User: A phenylalanine on a helix of this Porphyromonadaceae flavodoxin lies among leucines and an isoleucine, with acidic residues nearby. I have a nanobody designed against that site.

Target: MKTIGLLYSKSTAFTAEVGARIAEAWGEGIEYVDIDTARLEDVEKHSALILGTPTYFNGELPSAWSEFLPEVEDADFTGKKVAIYGPGDQVGSPMSFADGVGILAEFFEALGAEIVGRTSEEGYSYEQSLAAREGSFLGLILDPTNQPELTDRRLSAWVKELKRELV

Starting nanobody: QVQLVESGGGLVQAGGSLRLSCTASGRIRFLYKFAWFRQAPGKEREFLATVYWFADNTYYMDSVKGRFTISRDKGKNTVYLQMDSLKPEDTAVYYCTAKSLIIPGYTYWGQGTQVTVSS

Backbone model:
């Protein structure tokens, strides 16, 4: 069974809005997993994952993610592809720009996952980000505060590419 | 549990150098952000420098920028603070700290190591 797990918390408003748009654009074969209530088996059954997270003060994950990650910390994700998206504020948080995307990438890579859906750093202006690696981002970063006009184009292009990578 | 153990403190003359070490042990797989603090007698703890474990990102307070260098050795699970051009006002207990990816808001602290800079 080849299904995509779409993981985010409904309590993170912009992330949840983007998640809903991804699910609608994807159509069949994608299943929302609410990380506020999910168990390991709700994640293990999917061959690929799309994760959504904002970044909170000082580059931290929201509590929903920090409380969920221990549930899966001993799991084997070898053979799973993981794509990650999230908002950032490149002007308000230039030293920890979208760090949550980088944190999730590092966590799931440590479990054996292959991080896919990397994006260009072009068109962003920040100081430091844990999401940046070797000249590109480890996922899709959206900046609704400073670049709201770019959200639709960035998201649409990313979903189109992910469908190719995950099919 | 995570344990942080500092070493390398001691007595040094003004203008001299010391290198502090902080070795992490226990459940260290997800430690991602290390920092050094210090506390002089009768004063509050003072942040000095940060290094991220997975990237080469560092940050320094202006009071030590240019004199102190934070670094890491992944193979030894160790973070260093190289302190050059030491002044008597650098006399303090120096603490290593770490944050975990999976326990947000919580900070691990070492026991501290004394640095004394004499005239």
């Amino acid at each position: 069974m080849k299904t995509i797990g779409l993981l985010y918390s409904k309590s993170t408003a912009f992330t949840a809005e983007v998640g809903a748009r991804i699910a609608e654009a994807w159509g069949e074969g994608i299943e929302y997993v609410d990380i506020d209530t999910a168990r390991l088996e709700d994640v293990e059954k999917h061959s690929a994952l799309i994760l959504g997270t904002p970044t909170y003060f000082n580059g931290e994950l929201p509590s929903a993610w920090s409380e969920f990650l221990p549930e899966v910390e001993d799991a084997d994700f070898t053979g799973k592809k993981v794509a990650i998206y999230g908002p950032g504020d490149q002007v308000g948080s230039p030293m920890s720009f979208a760090d949550g995307v980088g944190i999730l990438a590092e966590f799931f890579e440590a479990l054996g996952a292959e991080i896919v859906g990397r994006t260009s750093e072009e068109g962003y202006s920040y100081e430091q980000s844990l999401a940046a690696r070797e000249g590109s981002f480890l996922g899709l970063i959206l900046d609704p505060t400073n670049q709201p006009e770019l959200t639709d184009r960035r998201l649409s292009a990313w979903v189109k590419e992910l469908k190719r990578e995950l099919v | 549990q995570v344990q942080l153990v500092e070493s390398g403190g001691g007595l040094v003359q003004a203008g001299g150098s010391l290198r502090l070490s902080c070795t992490a042990s226990g459940r260290i797989r997800f430690l991602y952000k290390f920092a050094w603090f210090r506390q002089a007698p009768g004063k509050e703890r003072e942040f000095l420098a940060t290094v991220y474990w997975f990237a080469d990102n560092t940050y320094y307070m202006d009071s030590v920028k240019g004199r102190f260098t934070i670094s890491r050795d992944k193979g030894k699970n160790t973070v260093y603070l190289q302190m050059d051009s030491l002044k008597p006002e650098d006399t303090a207990v120096y603490y290593c700290t770490a944050k975990s990816l999976i326990i947000p808001g919580y900070t691990y602290w070492g026991q501290g190591t004394q640095v004394t800079v004499s005239s």

Expert: That is the target's Phe107, near its Ile103 and Glu73. Numbering runs sequentially along each chain, not by an antibody scheme. All structures and binding effects here are computed, not measured, and may be mistaken.

User: In the nanobody's CDR3, Leu101 rests against the target's Ile103. What does L101I do?

Expert: It is predicted to stabilize the complex greatly, and this mutant becomes the working design. Ile101 touches both Ile103 and Phe107, and its backbone hydrogen-bonds to the target's Ser66. Elsewhere, the binder's Tyr32 reaches Ile103 and its Thr58 gains a backbone hydrogen bond to the target's Gln128. Branching closer to the backbone probably suits this hydrophobic patch.

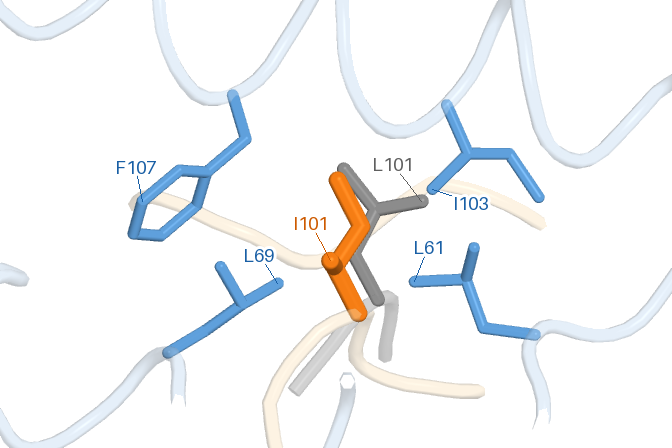
L101I, with the old side chain gray, the new one orange, and the target's Leu61, Leu69, Ile103 and Phe107 blue. Here and below, any dashes link polar atoms that lie close in one sampled model; a bond that most other predictions lack is treated as absent in the text.

User: Asn57 in CDR2 lies against the target's Gln128. How about N57Y?

Expert: That is expected to hurt. Tyrosine spreads over the target's Gln128, Ser129 and Leu130 and hydrogen-bonds to the Ser129 backbone, but the binder's Thr58 loses its bond. The ring may displace its own loop.

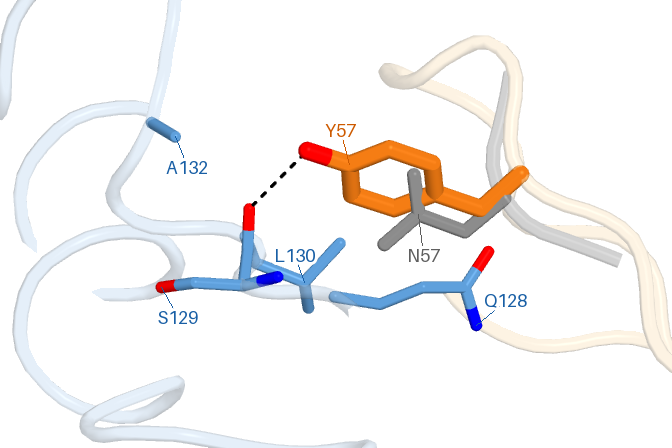
N57Y beside the target's Gln128, Ser129 and Leu130.

User: Arg29 in CDR1 hydrogen-bonds to the backbone of the target's Glu73 and Ala110. What happens with R29H?

Expert: The mutation is predicted to destabilize the complex severely. Histidine makes no lasting contact, probably because it lacks arginine's reach and dependable positive charge.

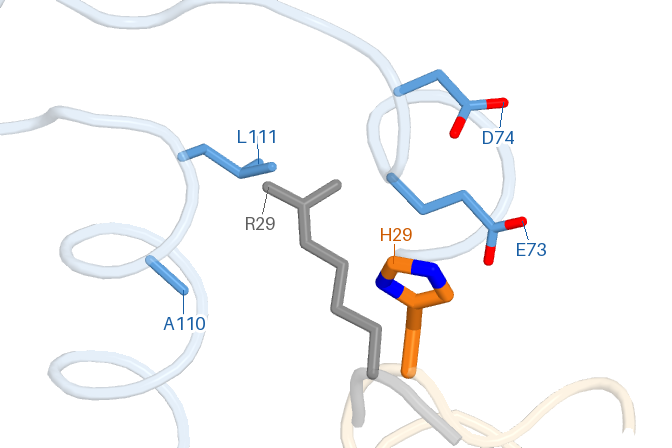
R29H near the target's Glu73, Asp74 and Ala110.

User: Tyr52 in CDR2 leans on the target's Leu130. And Y52N?

Expert: Expect it to hurt. Asparagine still touches Leu130, but the binder's Ile102 loses the target's Leu69. A small polar group likely covers leucine less well than a ring does.

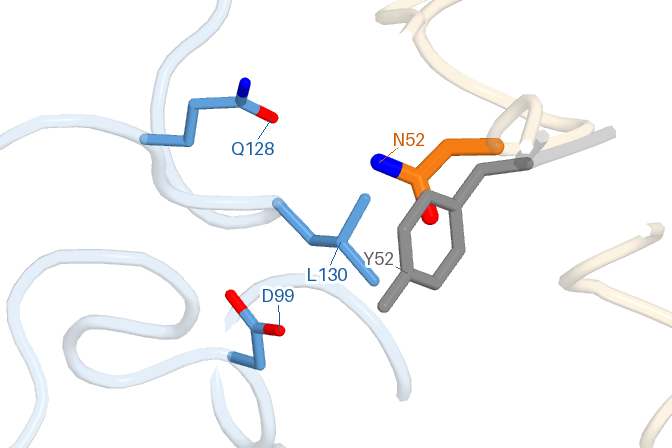
Y52N with the target's Asp99, Gln128 and Leu130.

User: Ala55, also in CDR2, only grazes that leucine. What about A55M?

Expert: This mutant is predicted to destabilize the complex. Methionine does settle against Leu130, but the binder's Thr58 gives up its bond to Gln128, and the added contact may not repay that.

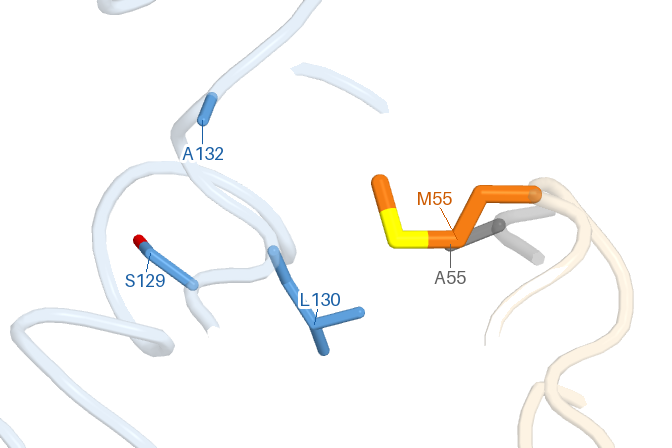
A55M near the target's Ser129, Leu130 and Ala132.

User: Thr58 makes that CDR2 bond to Gln128 through its backbone. What does T58A do?

Expert: It is expected to hurt. Alanine hardly reaches Gln128, and the bond disappears. A side chain can influence where its backbone sits, which may be the cause.

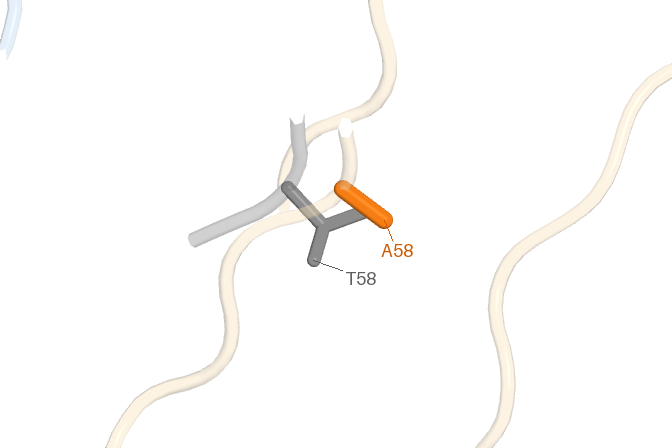
T58A, with no target residue close enough to be drawn.

User: Back at Arg29, with its bonds to the target's Glu73 and Ala110 backbone, what about R29E?

Expert: A large destabilization is predicted. Glutamate holds no steady contact. It cannot donate those hydrogen bonds, and the target's acidic Glu73 and Asp74 probably repel it.

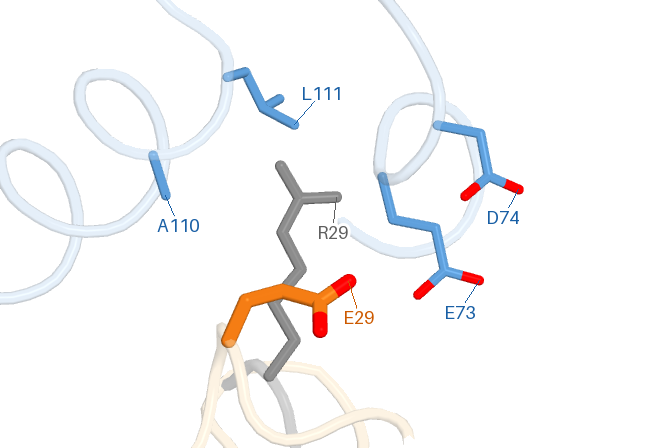
R29E near the target's Glu73, Asp74 and Ala110.

User: Pro104 in CDR3 sits against the target's Ser66. How does P104M fare?

Expert: Predicted stability is about unchanged, so proline stays. Methionine touches the target's Glu60, Leu61, Ser66 and Ile103, while the binder's Ile102 loses Leu69. Gain and loss may cancel.

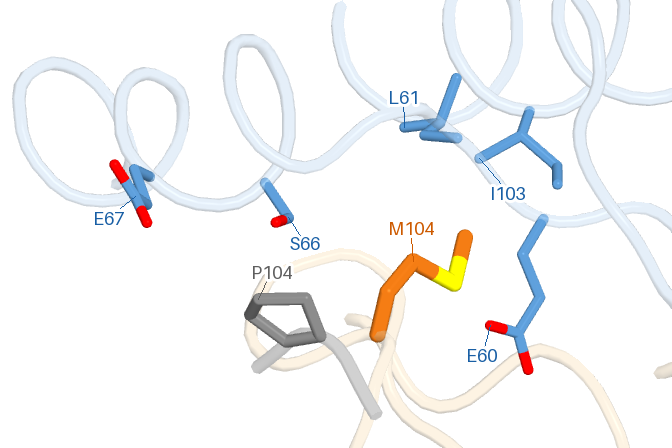
P104M among the target's Glu60, Leu61, Ser66 and Ile103.

User: Phe30 in CDR1 meets the target's Phe107. What about F30S?

Expert: That is expected to hurt badly. The mutant has no reliably modelled binding position, which suggests that the ring helps anchor the nanobody.

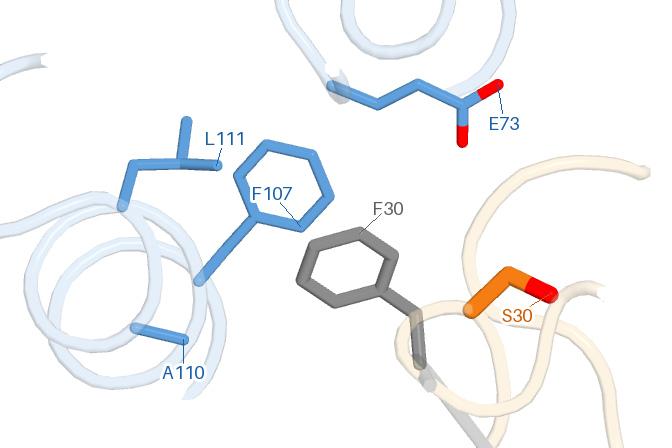
F30S with the target's Glu73, Phe107, Ala110 and Leu111.

User: And P104N, replacing the proline that touches the target's Ser66?

Expert: It is predicted to destabilize the complex. Asparagine keeps the Ser66 contact, but the binder's Ile102 again loses Leu69. Proline may hold the loop in shape, and asparagine lacks methionine's compensating contacts.

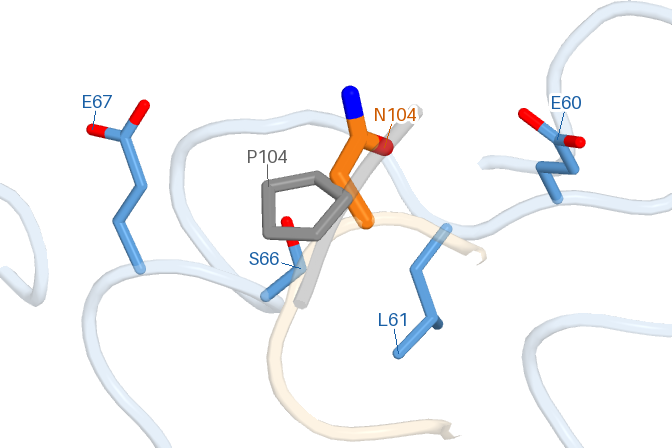
P104N near the target's Glu60, Leu61 and Ser66.

User: What does Y52E do, where tyrosine covers the target's Leu130?

Expert: The prediction is a strongly destabilized complex. Glutamate still touches Leu130 but brings its negative charge close to the target's Asp99. Repulsion probably adds to the cost of losing the ring.

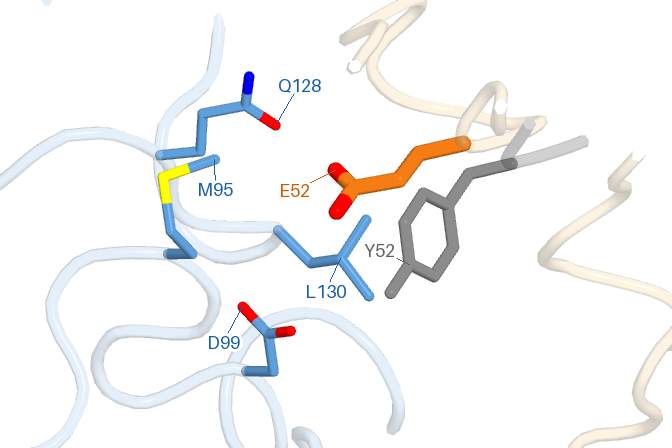
Y52E beside the target's Asp99 and Leu130.

User: Ile101 touches the target's Ile103 and Phe107, with a backbone bond to Ser66. How about I101F?

Expert: It is expected to hurt a great deal. Phenylalanine keeps those contacts and adds the target's Leu61 and Leu69, and the binder gains others, including a salt bridge from Arg29 to the target's Asp74. However, the binder's Arg29, Thr58 and Ile102 lose Ala110, Gln128 and Phe107, respectively. The bulky ring may force a poorer overall fit despite touching more.

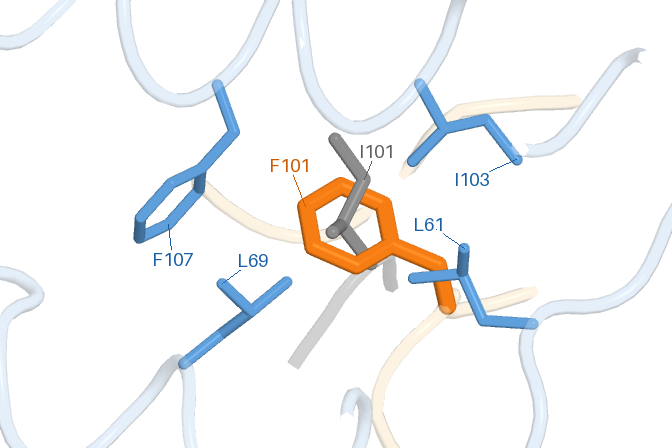
I101F among the target's Leu61, Leu69, Ile103 and Phe107.

User: What about F30N, at the ring that meets the target's Phe107?

Expert: Here the complex is predicted to be destabilized sharply. As with serine, no dependable binding arrangement emerges. A small polar side chain seems unable to replace the hydrophobic contact.

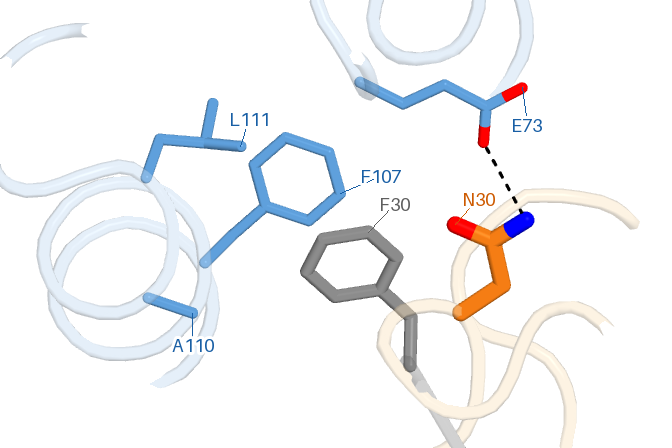
F30N near the target's Glu73, Phe107 and Leu111.

User: And F30W, at that same contact with Phe107?

Expert: This mutation is predicted to stabilize the complex and joins L101I in the working design. Tryptophan covers the target's Glu73, Phe107, Ala110 and Leu111 and hydrogen-bonds to Glu73. Its broad ring and NH group probably suit a hydrophobic patch with an acidic rim. The binder's Arg29 trades its Ala110 bond for a salt bridge to Asp74. Its Lys99 and Pro104 reach the target's Glu60 and Ser63, while its Ile102 loses Leu69 and Phe107.

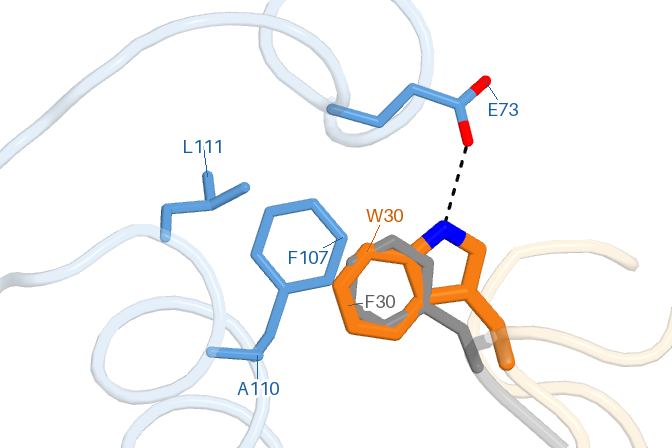
F30W with the target's Glu73, Phe107, Ala110 and Leu111.

User: Ala55 still just brushes the target's Leu130. What does A55W do?

Expert: It is expected to help, and the working design takes it on. Tryptophan touches the target's Ile103, Glu106 and Leu130 and hydrogen-bonds to the Leu130 backbone. The binder's Ile101 and Ile102 both regain Phe107, and Ile102 recovers Leu69, though Ile101 loses its Ser66 bond and Pro104 leaves Ser63. Bridging helix and loop may be what methionine missed, although that mutant also lacked Trp30.

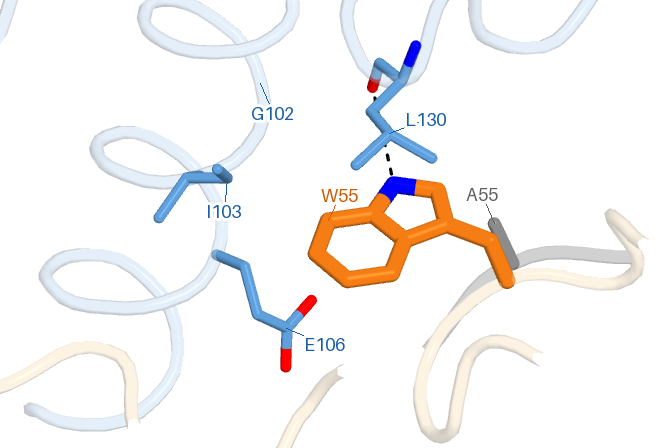
A55W beside the target's Ile103, Glu106 and Leu130.

User: Thr58 now makes only glancing contact with the target's Gln128. What about T58L?

Expert: No real change is expected, so threonine stays. Leucine restores the backbone bond to Gln128, and the contacts do not explain why that brings no gain.

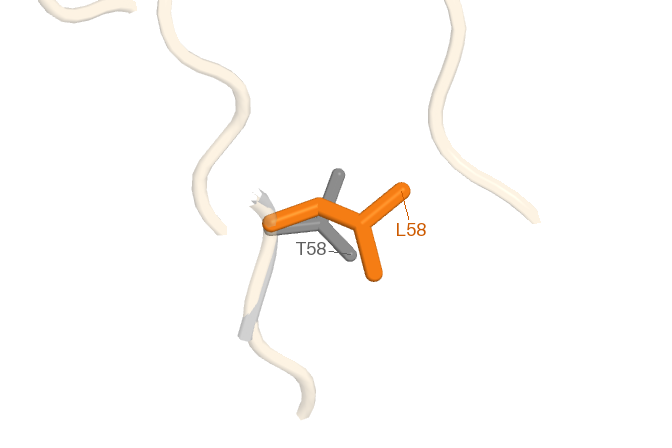
T58L, with no target residue near enough to be shown.

User: Which design comes out best?

Expert: The one carrying F30W+A55W+L101I. Its complex is predicted to be far more stable than the starting one, with a confidently modelled interface.

Final nanobody: QVQLVESGGGLVQAGGSLRLSCTASGRIRWLYKFAWFRQAPGKEREFLATVYWFWDNTYYMDSVKGRFTISRDKGKNTVYLQMDSLKPEDTAVYYCTAKSIIIPGYTYWGQGTQVTVSS

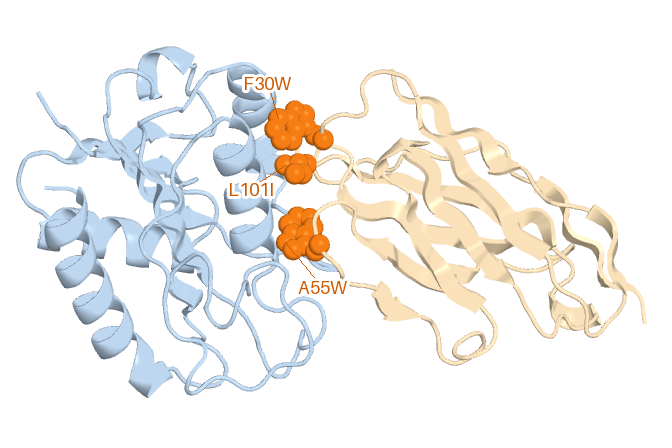
The whole final complex, with the target pale blue, the binder pale orange and the mutated side chains as orange spheres.

User: So what does this target want from a binder?

Expert: The predictions favor hydrophobic cover for the target's Phe107, Ile103 and Leu130. On the binder, that means a large aromatic at position 30, preferably tryptophan, compact isoleucine at 101 beside Ile102, tyrosine at 52, and tryptophan at 55. Both tryptophans also make a hydrogen bond.

Around that core, the target's acidic rim pairs with positive side chains. The binder's Arg29 bridges to Asp74, while its Arg27 and Lys99, neither of them varied, bridge to Glu73 and Glu60. Asparagine is preferred to tyrosine at binder position 57, threonine or leucine serves at 58, and proline or methionine at 104.

The predictions argue against acids at binder positions 29 and 52, histidine at 29, asparagine at 52 or 104, methionine at 55 and alanine at 58. Above all, they disfavor small polar residues at 30, and phenylalanine at 101, where extra contacts come with a much weaker predicted complex.